# Reshaping a minibinder against holo-[acyl-carrier-protein] synthase

The starting design was a helical minibinder of 77 residues that rested mainly with its first two helices against bacterial holo-[acyl-carrier-protein] synthase. All structures and effects described here come from a structure prediction model rather than from measurement, and real binding may differ.

Target sequence: MIYGIGTDIVEVSRIEHSLAQFGEAFARRILNVQEWQTYASSKTQARFLAKRFAAKEAFAKALGTGLRAPVTFQNIAITHDELGKPVLALEPELQTLLDNKAIRFQHLSISDEKALATAFVILEC

Starting binder sequence: SFEIDRKLFLAFLILNVDSYLKISSDKEKIAKIAEKISKDYMEEFKEDLPDEKKNNKEYLDKMLSKALTDLKEYIKQ

Folding the sequences together gives this model.
Amino acid sequence: MIYGIGTDIVEVSRIEHSLAQFGEAFARRILNVQEWQTYASSKTQARFLAKRFAAKEAFAKALGTGLRAPVTFQNIAITHDELGKPVLALEPELQTLLDNKAIRFQHLSISDEKALATAFVILEC
Amino acid sequence: SFEIDRKLFLAFLILNVDSYLKISSDKEKIAKIAEKISKDYMEEFKEDLPDEKKNNKEYLDKMLSKALTDLKEYIKQ
């Protein structure tokens, strides 16, 4: 049974602008600690951040709470499975929230173009 | 500094609000959503500030008020 659906669209140029203006401080507010090493070595850092921002926003919309503790950027990591598919990895505090709502499965899809990143999240009971 | 904190906070608010602006022309409704978004995100944003700022209600209220003024002007464009 579907608990919720969320989507988000992010302009890469807005990420580029904020990254140029605020540097590392901007990125650290978007990224979980697990994501930092991959981000730091990425050749396309703005697109990396745009995808992560879109995915985490889509998750918060699917859950219906918005971004407020424990639903935070830092409590969400985007990892990849053996086939390279993006998957959500949630910190224990956030996983407990989902367990209390009887949410058992999370599905994530991310797409990007030069100008845009988009993400789509489905949460299932 | 206060201005750096405020501008960073506003940058995230604009990122959040832009997705609503892409799908709706009802700017008054978006402005109300933006107020809720701003208050909710301040609770998350403050956790990464140094303790002297995070625990300073006056500092946070001023930052929220100024950022929200700018955000509402952005929405009107």

Helix 1 set Leu8, Phe12 and Leu15 into a hydrophobic patch around the target's Phe22, Phe26 and Phe53. Further along, its Asn16, Asp18, Ser19 and Lys22 met charged target residues. Helix 2 stretched between the target's Arg68 and Arg29, while Tyr74 in helix 4 hydrogen-bonded to the target's Arg14. Each variant was made from, and compared with, the best design so far, called the parent sequence.

## 1. Asn16Gln

Asn16Gln, in helix 1, was predicted to strengthen binding greatly. Asparagine had hydrogen-bonded to the target's Glu57, whereas glutamine, one methylene longer, only grazed Phe53, Glu57 and Leu67. Meanwhile the binder's Tyr41 settled against the target's Phe73, Glu44 bonded to that residue's backbone, and binder Asp18 no longer sat near the like-charged target Glu11. The benefit may therefore have come from better overall seating. This variant became the parent sequence.

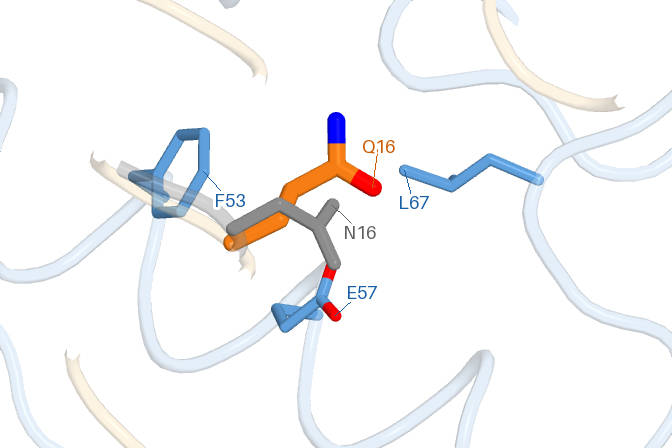
Asn16Gln, with the old side chain in gray, the new one in orange, and the target's Phe53, Glu57 and Leu67 in blue. In every panel, a dashed line is a polar contact in that particular model; some don't hold up in repeat predictions, and the text doesn't count them.

## 2. Ile14Leu and Phe45Met

Pairing Ile14Leu in helix 1 with Phe45Met in helix 2 came out far behind in the prediction. Leucine made less contact with the target's Arg14 than isoleucine had, and the binder's Asp18 lost its salt bridge to that arginine. Methionine still lay against the target's Arg29, but the backbone hydrogen bond from position 45 was gone. A looser hold on both arginines plausibly caused the decline.

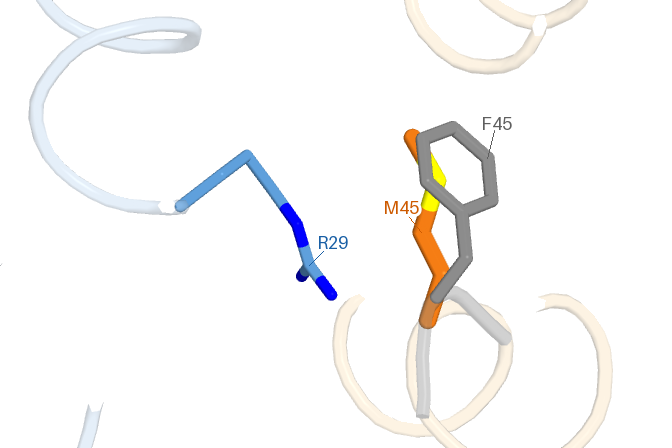
Phe45Met beside the target's Arg29.

## 3. Ile14Ala and Phe45Lys

The calculation strongly disfavored Ile14Ala with Phe45Lys. The binder could not be placed reliably, so its new contacts were unknown. Alanine offers less surface to the target's Arg14, and lysine would bring a positive charge toward the target's Arg29; either could have contributed.

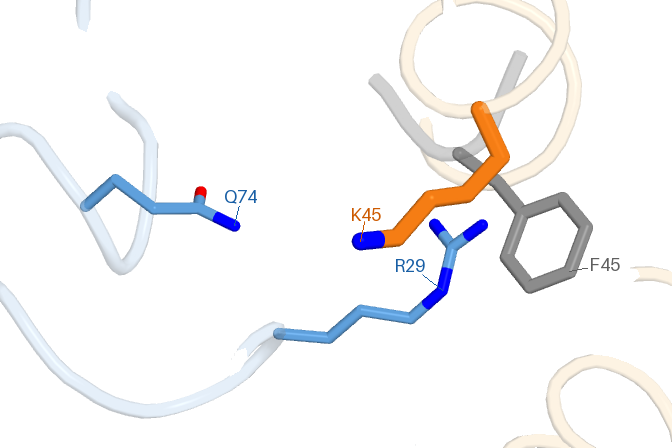
Phe45Lys near the target's Arg29 and Gln74, with the variant superimposed on the parent's pose.

## 4. Asp48Gly

Asp48Gly, at the end of helix 2, was predicted to be tolerated, with no clear gain, and was not kept. Aspartate had formed a salt bridge with the target's Arg29 and a hydrogen bond to Gln74. Glycine gave up both but bonded to Arg29 through its backbone, perhaps compensating.

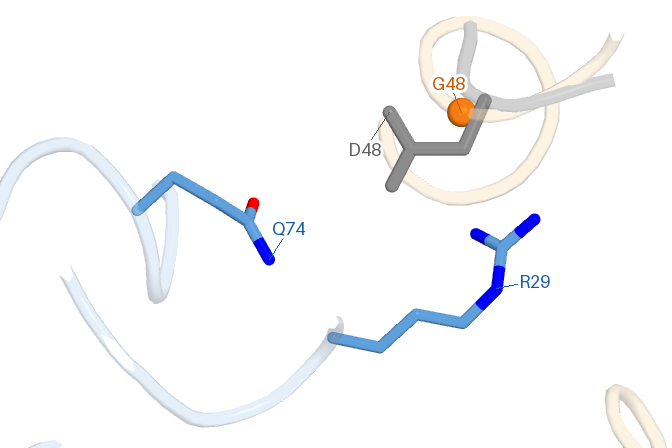
Asp48Gly with the target's Arg29 and Gln74.

## 5. Leu15Phe and Phe45Ala

Together, Leu15Phe in helix 1 and Phe45Ala in helix 2 were computed to be highly unfavorable. The new ring touched the same target residues as leucine: Arg14, Ile15, Phe26 and Phe53. Alanine hardly reached the target's Arg29, and the salt bridge from binder Lys22 to target Glu11 disappeared. Crowding at position 15, lost packing at 45, or both might have been responsible.

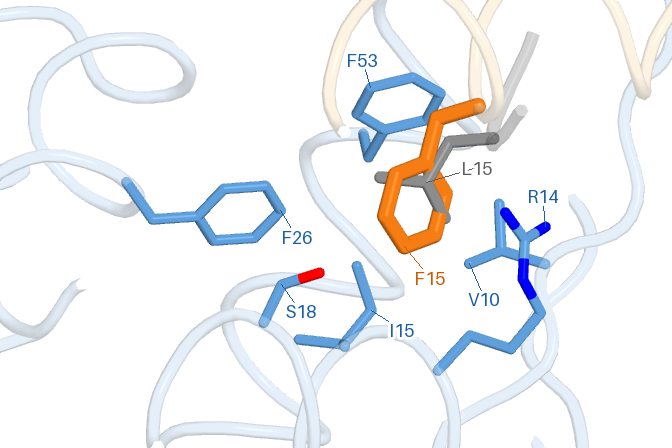
Leu15Phe among the target's Arg14, Ile15, Phe26 and Phe53.

## 6. Lys22Tyr

Lys22Tyr, late in helix 1, came out level in the prediction, leaving the parent sequence in place. Like lysine, tyrosine rested against the target's Ile9 and Glu11, with a hydrogen bond to Glu11 replacing the salt bridge. A positive charge thus seemed optional here.

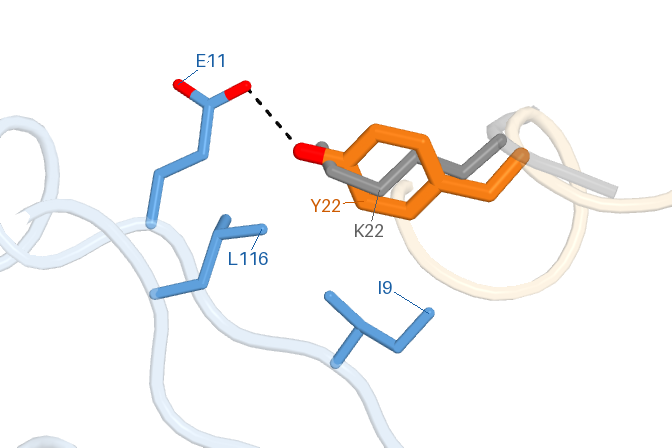
Lys22Tyr alongside the target's Ile9, Glu11 and Leu116.

## 7. Glu44Tyr

Predicted binding hardly changed with Glu44Tyr in helix 2, and the replacement was not adopted. Tyrosine preserved glutamate's contacts with the target's Thr72 and Phe73 backbone, adding packing against Leu67 and a hydrogen bond to Gln74. Losses elsewhere may have offset these gains, as the binder's Tyr41 left Phe73 for Leu67 and its Tyr20 parted from the target's Lys61.

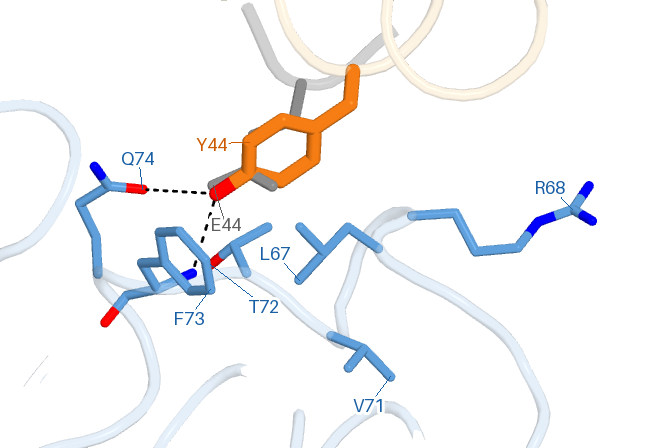
Glu44Tyr facing the target's Leu67, Thr72, Phe73 and Gln74.

## 8. Leu49Gln

Leu49Gln, in the loop after helix 2, was predicted to be very damaging, and no dependable bound arrangement emerged. Leucine had only brushed the target's Arg29, so direct contacts did not explain the result. It may have supported the binder's own fold in a way polar glutamine could not.

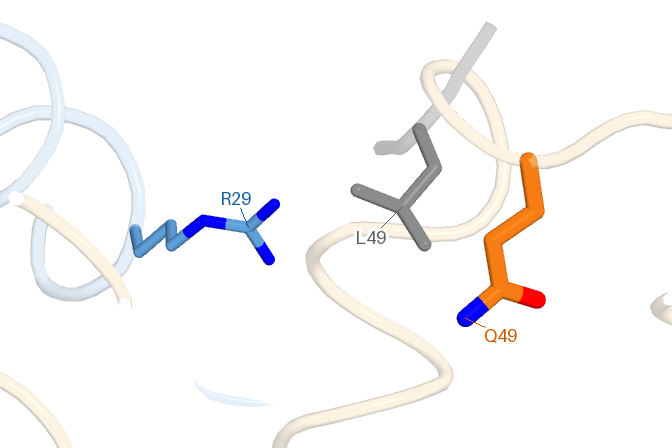
Leu49Gln near the target's Arg29, with the variant overlaid on the parent's pose.

## 9. Tyr20Met and Tyr74Phe

Combining Tyr20Met in helix 1 with Tyr74Phe in helix 4 was predicted to weaken binding. Methionine lost tyrosine's contact with the target's Lys61. Phenylalanine lay against the target's Arg14 but lacked the hydroxyl that had hydrogen-bonded to it. The binder's Phe12 also slipped off the target's Phe26 and Ile30. New contacts along helix 1 apparently failed to compensate, and neither replacement could be blamed individually.

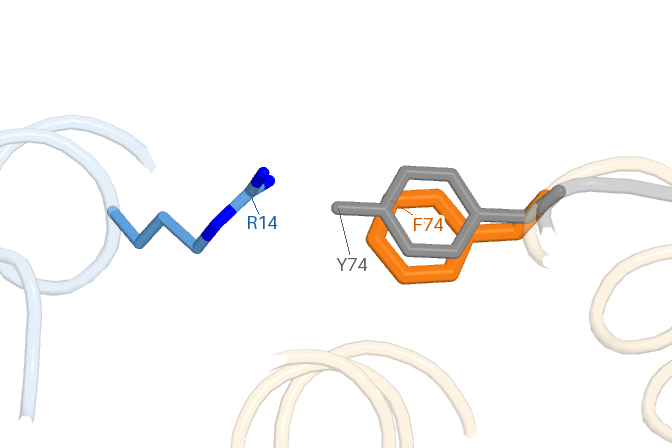
Tyr74Phe next to the target's Arg14.

## 10. Phe45Met

On its own, Phe45Met came out behind in the prediction. Methionine again touched the target's Arg29 without the backbone hydrogen bond. The binder's Tyr41 now bonded to Arg29, and both it and Glu44 lost their links to the target's Phe73. A flat ring probably suits this arginine better than a flexible chain. The larger drop in variant 2 suggested that Ile14Leu had added its own cost there.

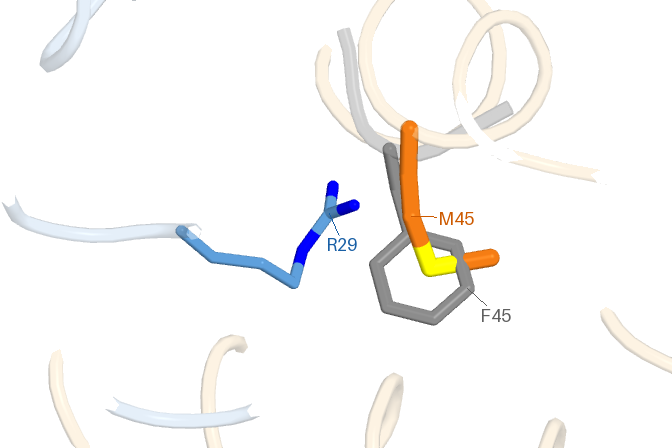
The single replacement Phe45Met against the target's Arg29.

## 11. Phe12Thr and Glu44Trp

Phe12Thr in helix 1, together with Glu44Trp in helix 2, was heavily disfavored by the calculation. Phenylalanine had nestled among the target's Phe26, Arg29, Ile30 and Phe53, while the smaller, polar threonine made only glancing contacts. Tryptophan spread across the target's Leu67, Thr72, Phe73 and Gln74. An underfilled hydrophobic patch seemed the likelier cause, although tryptophan's effect was not isolated.

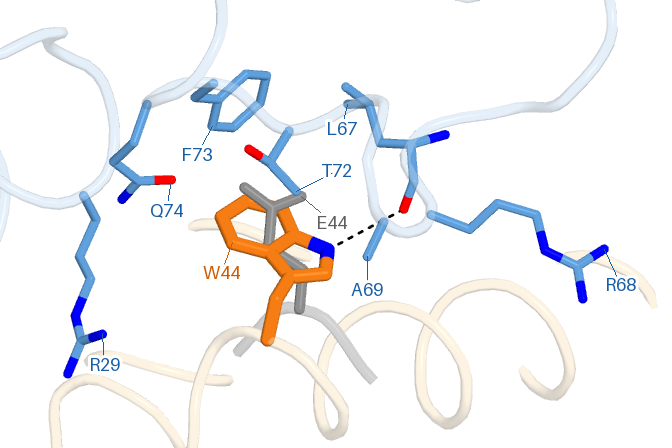
Glu44Trp amid target residues including Leu67, Thr72, Phe73 and Gln74.

## 12. Asp70Glu

Asp70Glu, in helix 4, was computed to be neutral and was not retained. Neither side chain made lasting contact with the target, so lengthening it while keeping its charge presumably mattered little.

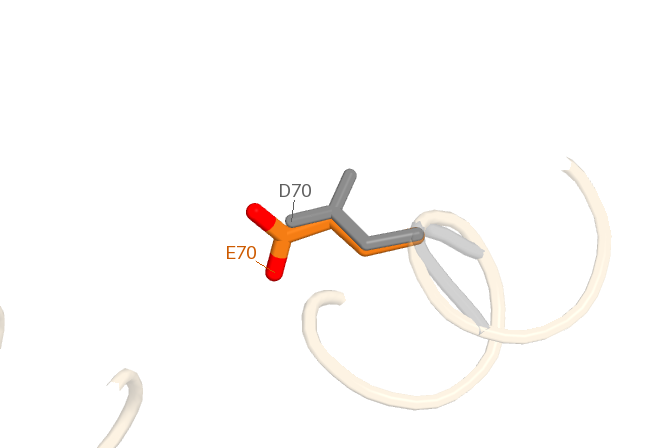
Asp70Glu, with no target residue near enough to show.

## 13. Ser19Arg

The helix 1 replacement Ser19Arg was predicted to weaken binding sharply. Serine had hydrogen-bonded to both Asp8 and Lys61 of the target. Arginine formed a salt bridge with Asp8 but put its positive charge close to Lys61, and the binder's Tyr41 and Glu44 lost their hold on the target's Phe73. A small hydroxyl, able to donate and accept hydrogen bonds, appeared better suited to sitting between opposite charges.

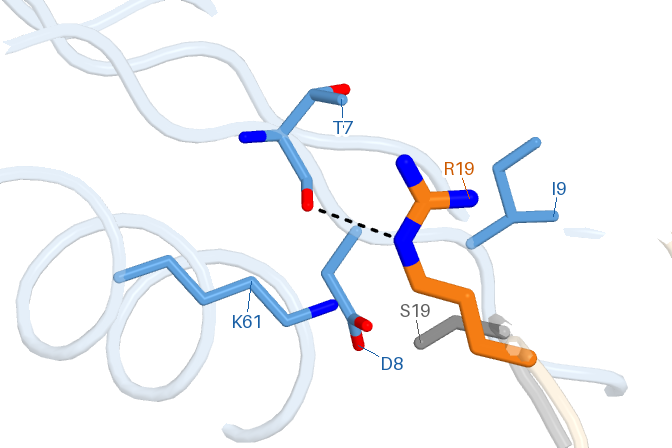
Ser19Arg with the target's Thr7, Asp8, Ile9 and Lys61.

## 14. Leu15Trp and Asp18Asn

With Leu15Trp and Asp18Asn, both in helix 1, the design fell far behind in the prediction, and its position on the target became uncertain. Tryptophan may have been too bulky for leucine's place by the target's Ile15, Phe26 and Phe53, echoing the possible crowding in variant 5. Neutral asparagine also could not reproduce aspartate's salt bridge to the target's Arg14.

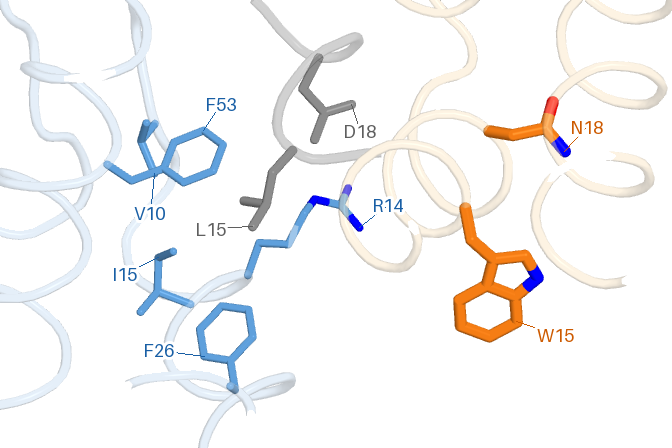
Leu15Trp and Asp18Asn, mapped onto the parent's pose, near the target's Arg14, Ile15, Phe26 and Phe53.

## 15. Ile23Ala and Asp48Gly

Ile23Ala in helix 1, combined with Asp48Gly in helix 2, was predicted to be advantageous. Position 23 had no persistent target contact before or after, and glycine surrendered aspartate's bonds to the target's Arg29 and Gln74, so the contacts did not explain the gain. Since Asp48Gly alone had been neutral, Ile23Ala probably mattered, by itself or in concert with glycine. Both replacements entered the parent sequence.

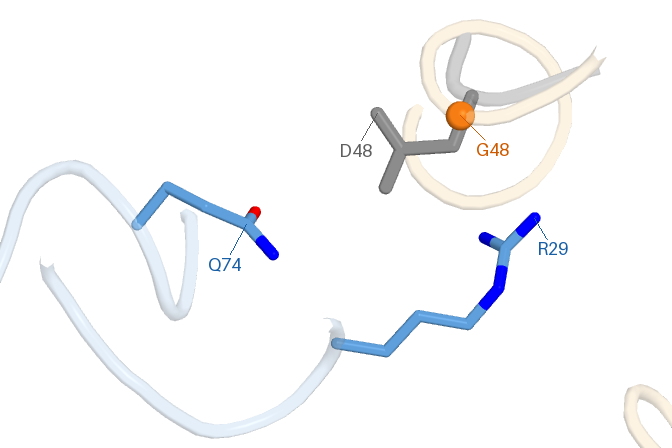
Asp48Gly in this double variant, beside the target's Arg29 and Gln74.

## 16. Phe12Ile and Tyr41Phe

The calculation favored Phe12Ile in helix 1 with Tyr41Phe in helix 2. Isoleucine retained contact with the target's Phe26, Arg29 and Ile30 and exchanged Phe53 for Phe73, while the binder's Gln16 closed in on Phe53. Binder Phe41 leaned on the target's Phe73, as tyrosine had. Hydrophobic fit may have improved enough to outweigh losses such as the salt bridge from binder Lys22 to target Glu11. Neither replacement was tested alone, and both were carried forward.

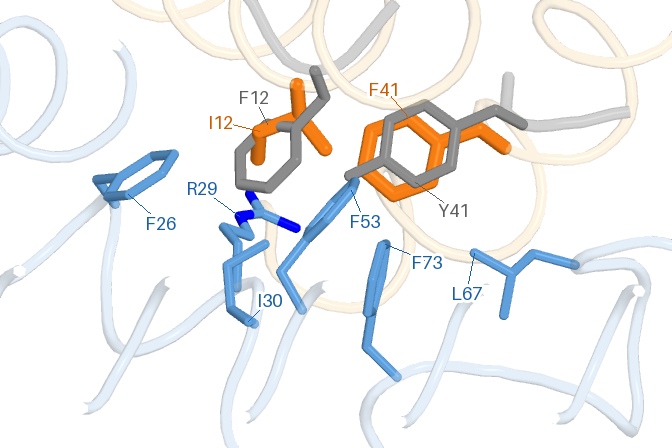
Phe12Ile and Tyr41Phe with the target's Phe26, Arg29, Ile30, Phe53 and Phe73.

## 17. Lys7Glu and Lys76Leu

Lys7Glu in helix 1 and Lys76Leu in helix 4 left predicted binding about the same, and neither was kept. Glutamate maintained lysine's packing against the target's Phe22 and added a hydrogen bond to Gln21, suggesting that the sign of the charge mattered little. Binder position 76 stayed out of the interface.

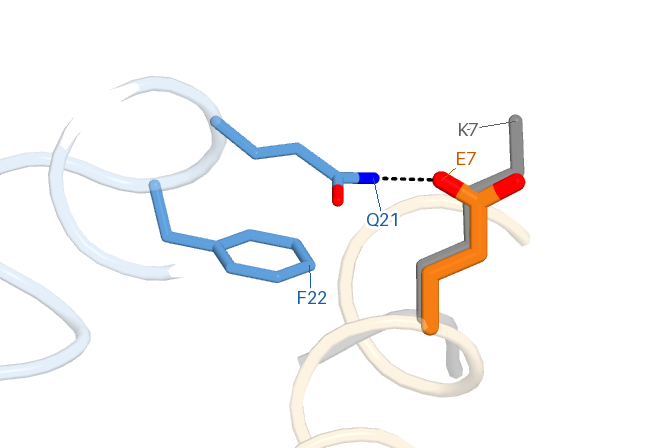
Lys7Glu beside the target's Gln21 and Phe22.

## 18. Lys7Glu and Gln16Met

The helix 1 pair Lys7Glu and Gln16Met was predicted to be tolerated, without displacing the parent sequence. Glutamate again reached the target's Gln21. Methionine covered the target's Phe53, Leu67 and Phe73, as glutamine did by now, and also touched Glu57. Reach may count for more than polarity at position 16.

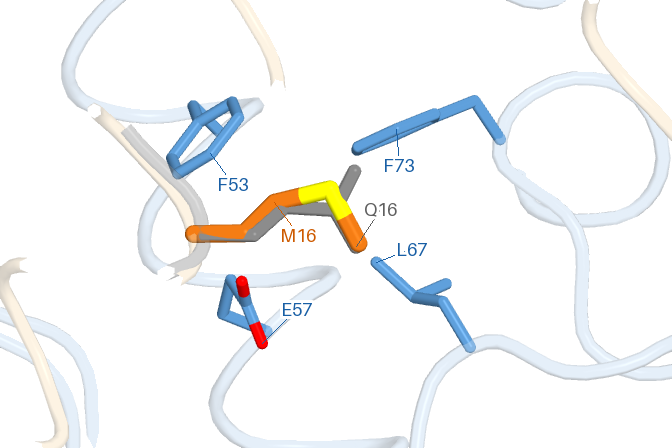
Gln16Met among the target's Phe53, Glu57, Leu67 and Phe73.

## 19. Gln16Met and Asp40Asn

Gln16Met with Asp40Asn, in helix 2, came out roughly even in the prediction and was not adopted. Methionine matched glutamine's packing partners. Asparagine stayed against the target's Arg68 without aspartate's salt bridge, while the binder's Lys36 no longer sat close to that arginine. Losing an attraction and a repulsion together may have balanced out.

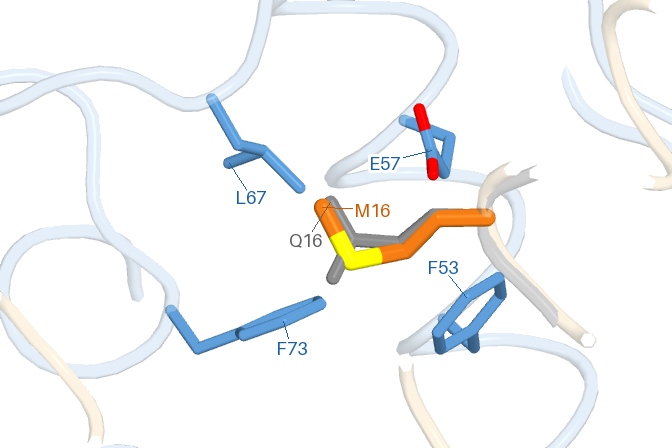
Gln16Met in this pairing, with the target's Phe53, Glu57, Leu67 and Phe73.

## The resulting design

Variant 16 was the best overall, carrying Phe12Ile, Asn16Gln, Ile23Ala, Tyr41Phe and Asp48Gly. It came out far ahead of the starting design in the prediction, with a confidently modelled interface.

Final binder sequence: SFEIDRKLFLAILILQVDSYLKASSDKEKIAKIAEKISKDFMEEFKEGLPDEKKNNKEYLDKMLSKALTDLKEYIKQ

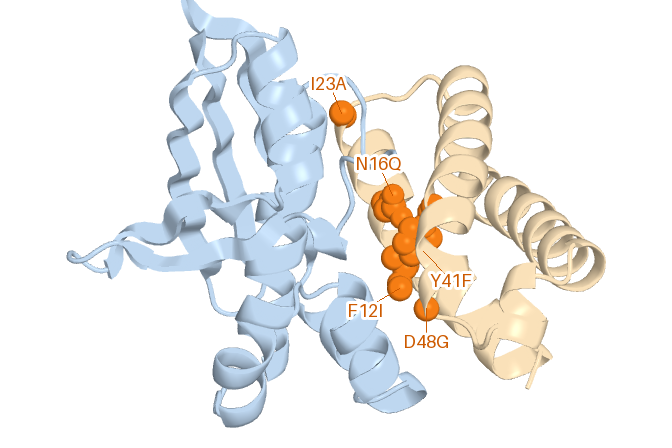
The final complex, with the target in pale blue, the binder in pale orange, and side chains that differ from the start as orange spheres.

## What this target wants from a binder

The predictions favored a hydrophobic face on helix 1, with Leu8, Ala11, Ile12 and Leu15 covering the target's phenylalanine-rich patch. Binder position 12 appeared to need a substantial nonpolar side chain, though not necessarily a ring, and position 16 suited the reach of glutamine or methionine. On helix 2, the favored arrangement placed Phe41 against the target's Phe73 and Phe45 against its Arg29, with Leu49 preserved in the following loop.

Around that core, the best-scoring model kept the binder's small Ser19 between the target's Asp8 and Lys61, and directed its acidic Asp18 and the hydroxyl of Tyr74 at the target's Arg14. Binder positions 7, 22, 40, 44 and 48 were more permissive, and extra contacts at 7 and 44 brought no clear predicted gain.

The calculations argued most directly against arginine at binder position 19, methionine at 45 and glutamine at 49. They also disfavored variants with an aromatic residue at 15, threonine at 12, leucine or alanine at 14, or lysine or alanine at 45, although those warnings rested on paired replacements and were less certain.